# Side-chain edits to a minibinder against an actinomycete response regulator

A lone methionine sits among the leucines and small residues on the helical face of this site, with acidic side chains nearby. The target is an actinomycete response regulator, a protein with a CheY-like receiver domain and a helix-turn-helix DNA-binding domain.

Target sequence: MSPARDSRTSPEPGTSPAQASEPADAALRVILVDDENLIRSALATMLSLEADLDVRGEAATVADGLCLAEAVQPDVAVLDLQLPDGDGLELAARIGEASPATRCLVLTSHARPGYLKRALAQGVLGFLPKTSSADQLARAVRSVAAGRRQGWI

Starting binder, 68 residues: QSERLKILEKIKKELEKELEKYKDEKRNIKRNPSKSSAAAVEELRKKLADLLQNVYDVLDAMKEAKKQ

Folding the sequences together gives this model.
Amino acid sequence: MSPARDSRTSPEPGTSPAQASEPADAALRVILVDDENLIRSALATMLSLEADLDVRGEAATVADGLCLAEAVQPDVAVLDLQLPDGDGLELAARIGEASPATRCLVLTSHARPGYLKRALAQGVLGFLPKTSSADQLARAVRSVAAGRRQGWI
Amino acid sequence: QSERLKILEKIKKELEKELEKYKDEKRNIKRNPSKSSAAAVEELRKKLADLLQNVYDVLDAMKEAKKQ
């Protein structure tokens, strides 16, 4: 009984999963928008420890965050809810128009009832407390990138 | 409120110090990749996460006090 390896002549690059450029091209492209420079730098550093996450840019405002999302077209945008020139939900909605494949994850200090309701209404997939651990944040980024909802109560 | 600002500045300073240590350690790992260096990076990651959590906790407490 011989194995059914009929198309052996085709499996050159496909036989080596690491060679399929998956480590670099499969890395999730992430941007961060948070107006507190030290916090944003710490978040970027901690996410960069994850081999499957590639932080492609940072911004401190709604305006700069939108420009960054348009330029990068990331897989995930991690957005602070309170920004100096608007809120992160307004930014998420605008990113949805400018980069429709981008999924948004919003961080908040504590849920205000109106913000949670608006996040749901605007299709924001992730809504996490800022007190979430680094591991929870990284997992939320991965889940949101896959189109899953994350961080609700 | 002014006491919480002082606490926040202290924690921010400590976070800055640990972040610089992490950047230095990451450079050393690129030059001398070893398993013991990976453990050192993991310890720094945990310390950074703890400090970041402390910053968030203070900021959250300040926001709650402002509501009153």
């Amino acid at each position: 009984m011989s194995p059914a390896r009929d198309s052996r002549t085709s499996p050159e690059p496909g036989t080596s999963p690491a060679q399929a450029s998956e480590p670099a091209d499969a890395a999730l492209r992430v941007i961060l928008v948070d107006d507190e420079n030290l916090i944003r730098s710490a978040l970027a550093t901690m996410l960069s420890l994850e081999a499957d996450l590639d932080v492609r840019g940072e911004a401190a405002t709604v305006a700069d965050g939108l420009c960054l999302a348009e330029a990068v077209q990331p897989d995930v945008a991690v957005l602070d809810l309170q920004l100096p020139d608007g809120d992160g939900l307004e930014l998420a909605a605008r990113i949805g128009e400018a980069s429709p494949a981008t999924r948004c994850l919003v961080l908040t200090s504590h849920a205000r009832p109106g913000y949670l309701k608006r996040a749901l209404a605007q299709g924001v997939l992730g809504f996490l407390p800022k007190t979430s651990s680094a591991d929870q944040l990284a997992r939320a980024v991965r889940s949101v990138a896959a189109g899953r909802r994350q961080g609700w109560i | 409120q002014s006491e919480r600002l002082k606490i926040l500045e202290k924690i921010k300073k400590e976070l800055e110090k640990e972040l610089e240590k992490y950047k230095d350690e990451k450079r050393n790992i690129k030059r001398n990749p070893s398993k013991s260096s990976a453990a050192a990076v993991e310890e720094l990651r945990k310390k950074l996460a703890d400090l970041l959590q402390n910053v968030y906790d203070v900021l959250d407490a300040m926001k709650e006090a402002k509501k009153q």

All structures and binding effects described here are computed, and none has been measured in the laboratory. Each variant is built on and compared with the current lead, the best design so far. The first lead is the starting binder, which has no reliably modelled position on the target.

## 1. Asp57 to Glu

This edit lengthens an acidic side chain in binder helix 2, where no contacts can yet be assigned. Binding is expected to be on par with the current lead's. The variant also lacks a dependable pose and is not kept.

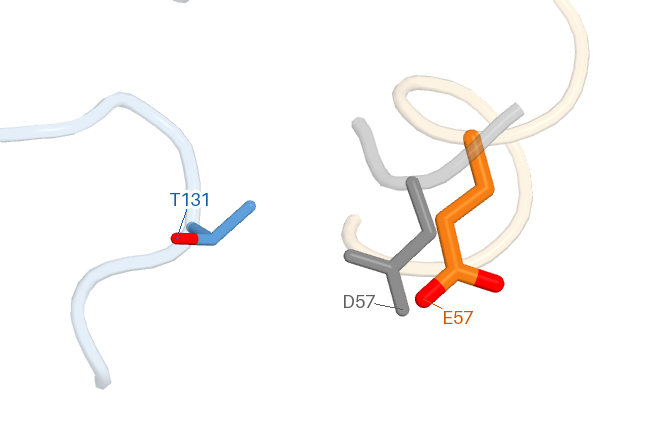
Asp57 to Glu near target Thr131, with the old side chain gray, the new one orange and target residues blue. Here and below, any dashes link polar atoms that lie close in one sampled model; the description keeps to bonds found in a majority of the models.

## 2. Gln53 to Met and Lys63 to Glu

Both edits fall in helix 2, at residues with no established partners. Under the pair, predicted affinity goes down. The placement remains uncertain, so contacts cannot explain the loss or assign it to either edit. Both are dropped.

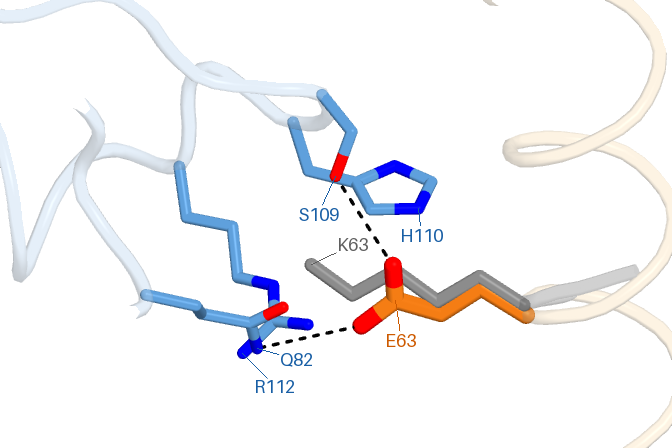
Lys63 to Glu, with target Gln82, Ser109, His110 and Arg112.

## 3. Arg45 to Lys and Ala49 to Ser

These helix 2 residues likewise have no known contacts. Bearing both edits, the binder is predicted to bind far more strongly, and it becomes the current lead.

A well-defined pose appears. Binder Lys45 lies against target Leu49 and Ala134 and forms salt bridges with target Glu50 and Asp135. Binder Ser49 hydrogen-bonds to the backbone of target Ala134, which alanine's side chain cannot do. These interactions plausibly anchor the helix, although neither edit can be credited alone.

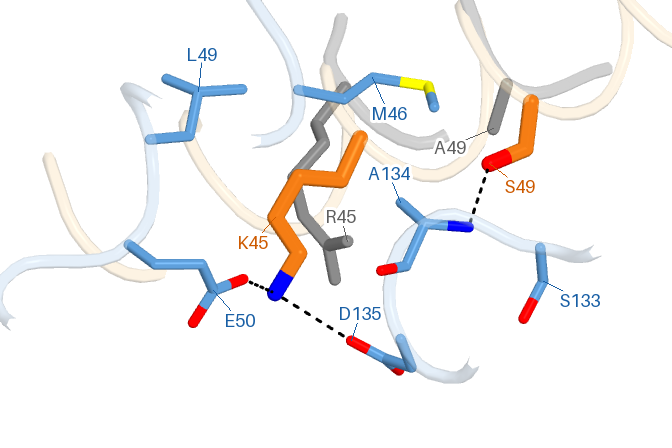
Arg45 to Lys and Ala49 to Ser, with target Met46, Leu49, Glu50, Ser133, Ala134 and Asp135.

## 4. Glu16 to Met

Glu16, in binder helix 1, rests against target Leu38. The modelled result is that binding holds steady. Methionine touches the same leucine, suggesting that glutamate's carbon stem already suffices. Glu16 stays.

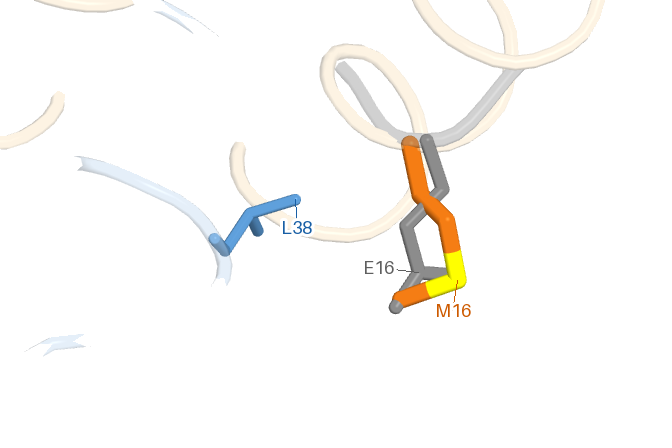
Glu16 to Met beside target Leu38.

## 5. Leu44 to Ile and Lys45 to Phe

Both binder residues touch target Leu49, and Lys45 also reaches target Ala134, Glu50 and Asp135. In the model, the pair seems to hurt binding badly. No reliable pose survives, and the lead is unchanged. Phenylalanine cannot form salt bridges, a likely cause, but the isoleucine may contribute too.

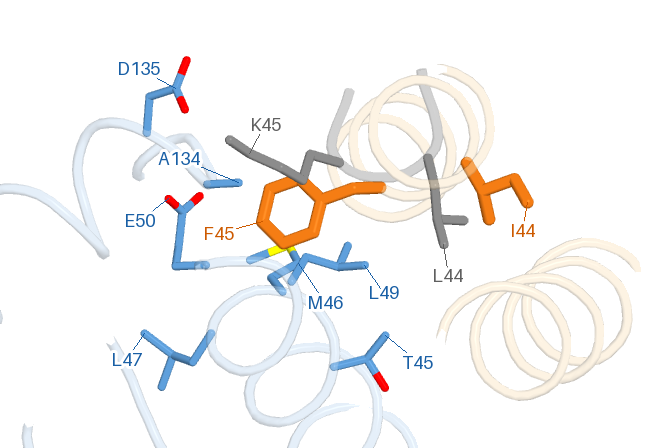
Leu44 to Ile and Lys45 to Phe, laid onto the earlier pose, with target Leu49, Glu50, Ala134 and Asp135.

## 6. Leu19 to Ile

Leu19, in helix 1, contacts target Ser41, Ala42 and Thr45. Relative to the current lead, the predicted outcome is a gain, and Ile19 is carried forward. It keeps target Ser41 and Ala42 but leaves Thr45. Its shape may suit these small residues better, though the contacts alone do not explain the improvement.

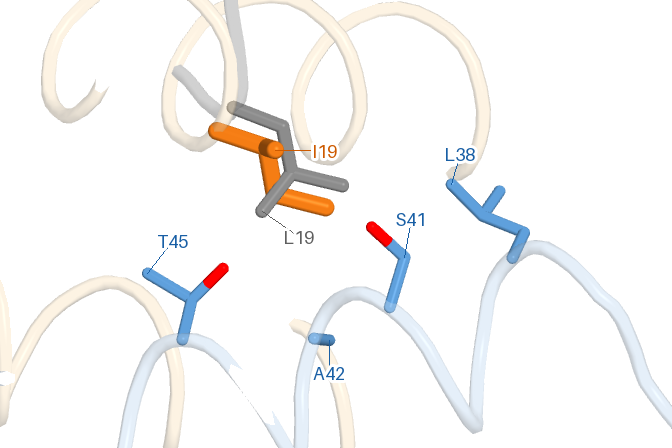
Leu19 to Ile, with target Leu38, Ser41, Ala42 and Thr45.

## 7. Ile19 to Thr

Binder Ile19 covers target Ser41 and Ala42. With threonine, binding is expected to be much weaker than the lead's. The new residue touches target Thr45 instead, while binder Lys45 loses target Ala134 and binder Ser49 loses target Ser133. Threonine branches like isoleucine but is smaller and polar, so nonpolar bulk here probably helps seat the whole binder. Ile19 stays.

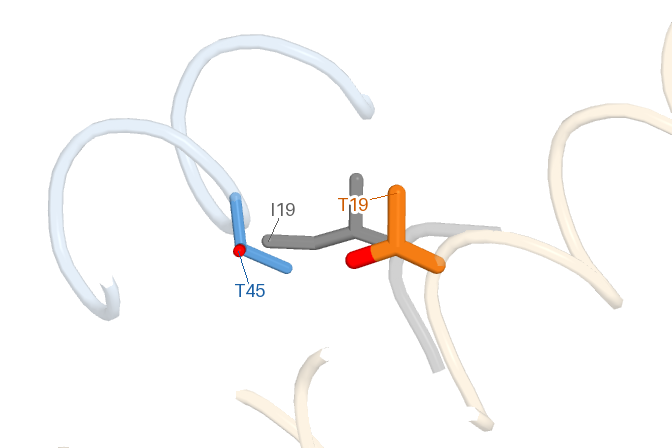
Ile19 to Thr beside target Thr45, with the old binder laid onto the new pose.

## 8. Ile19 to Asn

An amide replaces the same hydrocarbon contact with target Ser41 and Ala42. Under this edit, computed affinity falls sharply, and Ile19 is retained. The model no longer places the binder with confidence. Asparagine is near leucine in shape, which points to polarity as the problem.

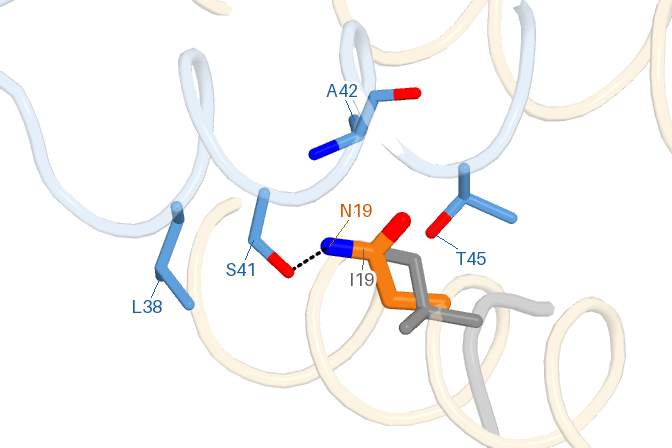
Ile19 to Asn, with target Leu38, Ser41, Ala42 and Thr45.

## 9. Lys45 to Tyr

Binder Lys45 lies along target Leu49 and Ala134 and pairs with target Glu50 and Asp135. Bearing tyrosine, the binder is predicted to bind far less strongly. The pose again becomes uncertain, this time from a single edit. A bulky neutral ring apparently cannot replace a slender cation between two carboxylates. Lys45 is kept.

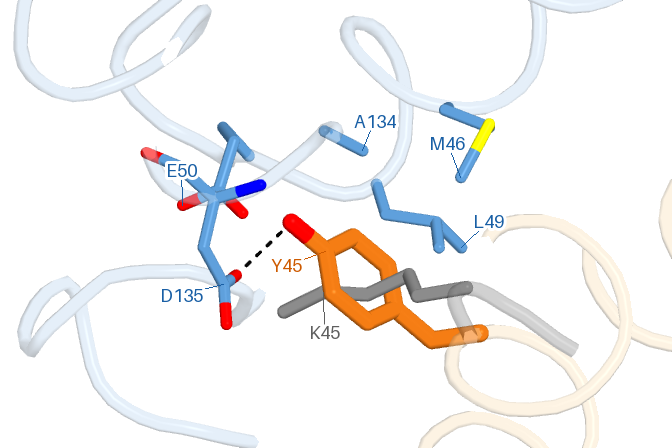
Lys45 to Tyr, with target Met46, Leu49, Glu50, Ala134 and Asp135.

## 10. Val55 to Thr

Val55, in helix 2, only grazes target Ile39. The modelled result is that binding deteriorates, so valine stays. Threonine makes fuller contact with target Ile39, but probably at the cost of setting a hydroxyl against a nonpolar surface.

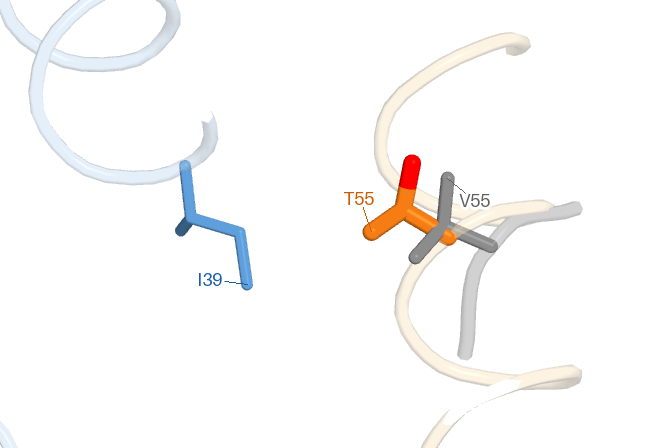
Val55 to Thr beside target Ile39.

## 11. Gln53 to Asn

Gln53, in helix 2, leans on target Thr131. Shortening it seems to hurt predicted binding, and the edit is dropped. Asparagine scarcely reaches target Thr131, and binder Ser49 loses contact with target Ser133. Glutamine's extra carbon may help hold the helix against this target loop.

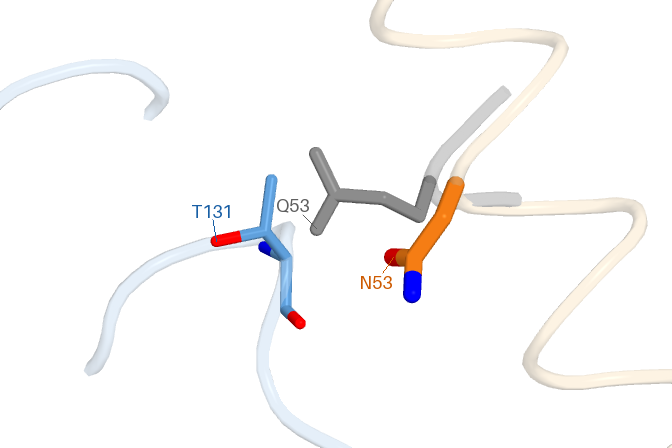
Gln53 to Asn beside target Thr131.

## 12. Lys12 to Trp and Leu15 to Trp

Both helix 1 residues touch target Leu38, and Leu15 also meets target Ala42. The computed outcome against the current lead is a large loss, and neither edit is kept. No credible pose remains. Two indole rings may overcrowd this surface, though their separate effects are unknown.

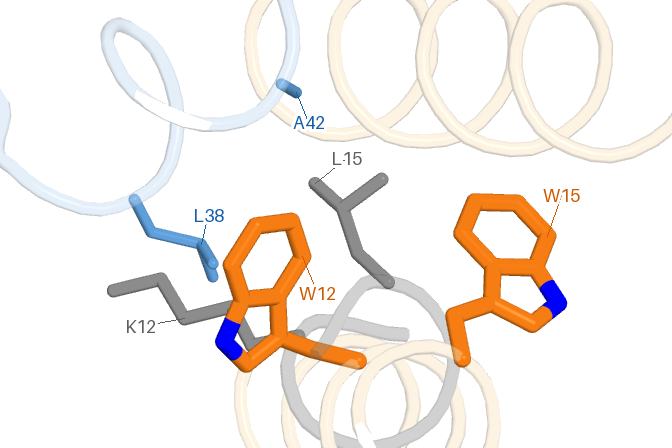
Lys12 to Trp and Leu15 to Trp, laid onto the earlier pose, with target Leu38 and Ala42.

## 13. Leu51 to Phe

Leu51, in helix 2, makes no consistent contact with the target. With phenylalanine, binding is expected to be much stronger, and this variant becomes the current lead.

The ring reaches target Ala42, probably filling space left by that small side chain. Helix 1 contacts shift too. Binder Lys12 gains a salt bridge with target Glu36, binder Lys26 replaces binder Tyr22 against target Thr45 and Leu49, and binder Leu15 leaves target Ala42. The gain may reflect both the ring and this rearrangement.

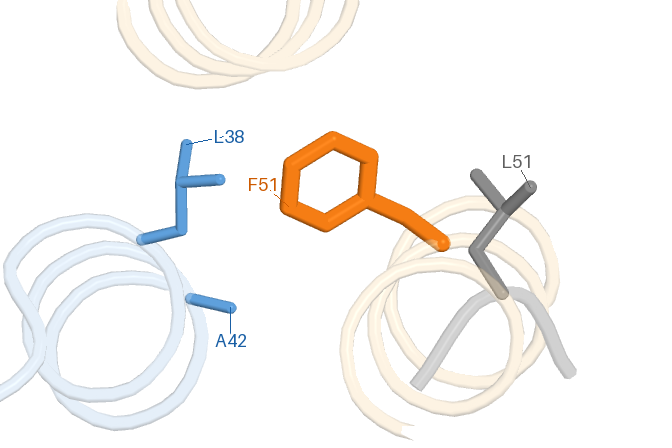
Leu51 to Phe, with target Leu38 and Ala42.

## 14. Glu42 to Gln

Binder Glu42, in helix 2, sits near the like charge of target Asp135. Under this neutralizing edit, predicted affinity holds steady. Glutamine just brushes the aspartate, and any repulsion removed was probably minor. Glu42 remains.

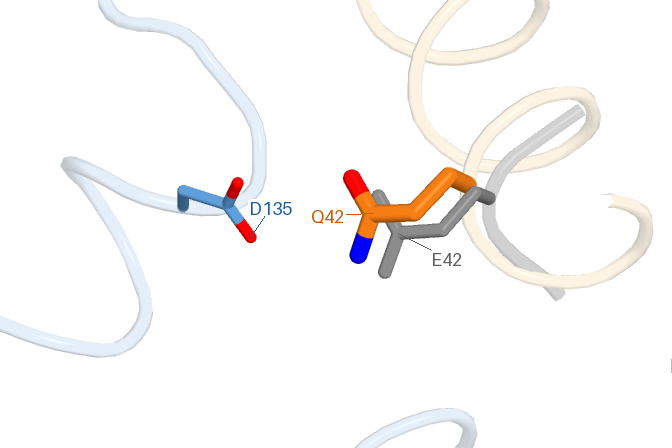
Glu42 to Gln beside target Asp135.

## 15. Val55 to Ala

In the current lead, binder Val55 rests on target Leu38. Bearing alanine, the binder has about the same modelled affinity, and the lead stands. Alanine keeps that contact, while binder Lys30 settles against target Ser48 and binder Leu52 against target Leu43. Together with the threonine variant, made on an earlier lead, this suggests that nonpolar character matters more here than size.

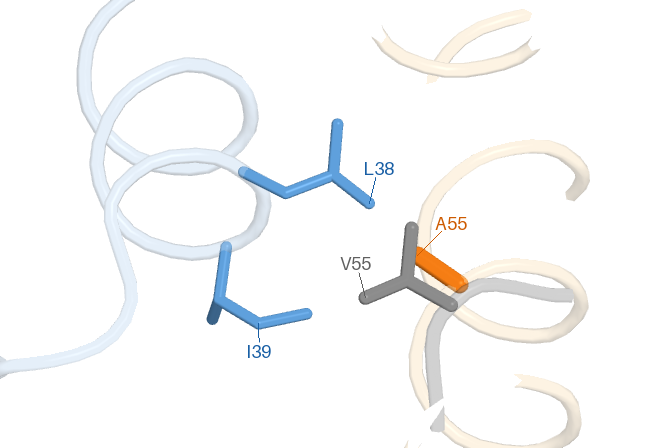
Val55 to Ala, with target Leu38 and Ile39.

## 16. Lys26 to Glu

Lys26, in helix 1, lies across target Thr45 and Leu49. Predicted binding is essentially unchanged by the charge reversal, and Lys26 stays. Glutamate keeps both contacts and adds target Ser48, so the carbon stem probably matters more than the charge.

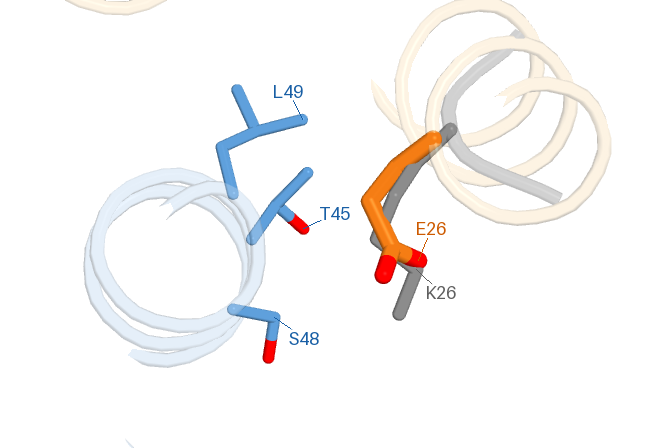
Lys26 to Glu, with target Thr45, Ser48 and Leu49.

## The final design and what the target favors

The best design is variant 13, which carries Leu19 to Ile, Arg45 to Lys, Ala49 to Ser and Leu51 to Phe. It has a confidently modelled interface and is predicted to bind far better than the starting binder.

Final binder: QSERLKILEKIKKELEKEIEKYKDEKRNIKRNPSKSSAAAVEELKKKLSDFLQNVYDVLDAMKEAKKQ

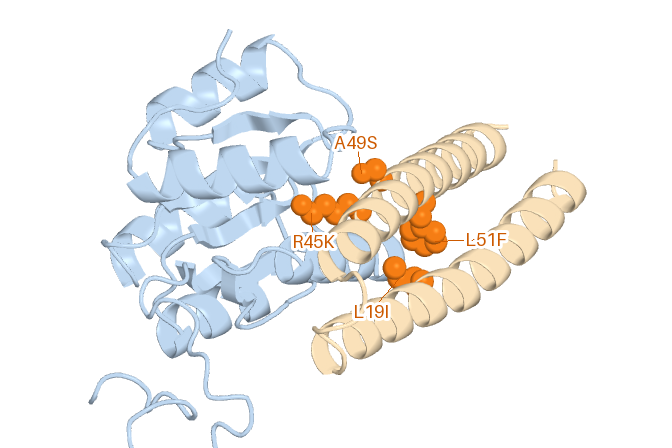
The final complex, with the target pale blue, the binder pale orange and side chains that differ from the start as orange spheres.

The predictions favor nonpolar coverage of the target helix from Leu38 to Leu49. Binder Ile19 and Phe51 meet target Ala42, and binder Leu15 and Val55 cover target Leu38. Binder Leu48, Leu52 and Leu59, none of them varied, together cover target Ile39 and Met46.

Polar contacts border this core. The models favor binder Lys45 between target Glu50 and Asp135, together with binder Ser49 at the Ala134 backbone, and glutamine's reach at binder position 53. Binder Tyr56 also hydrogen-bonds to the backbone of target Lys130, and binder Lys12 pairs with target Glu36.

Binder positions 16, 26 and 42 tolerate the changes in charge that were tried. The predictions argue against polar side chains at binder positions 19 and 55, an aromatic ring at 45, a shorter amide at 53, and paired tryptophans at 12 and 15.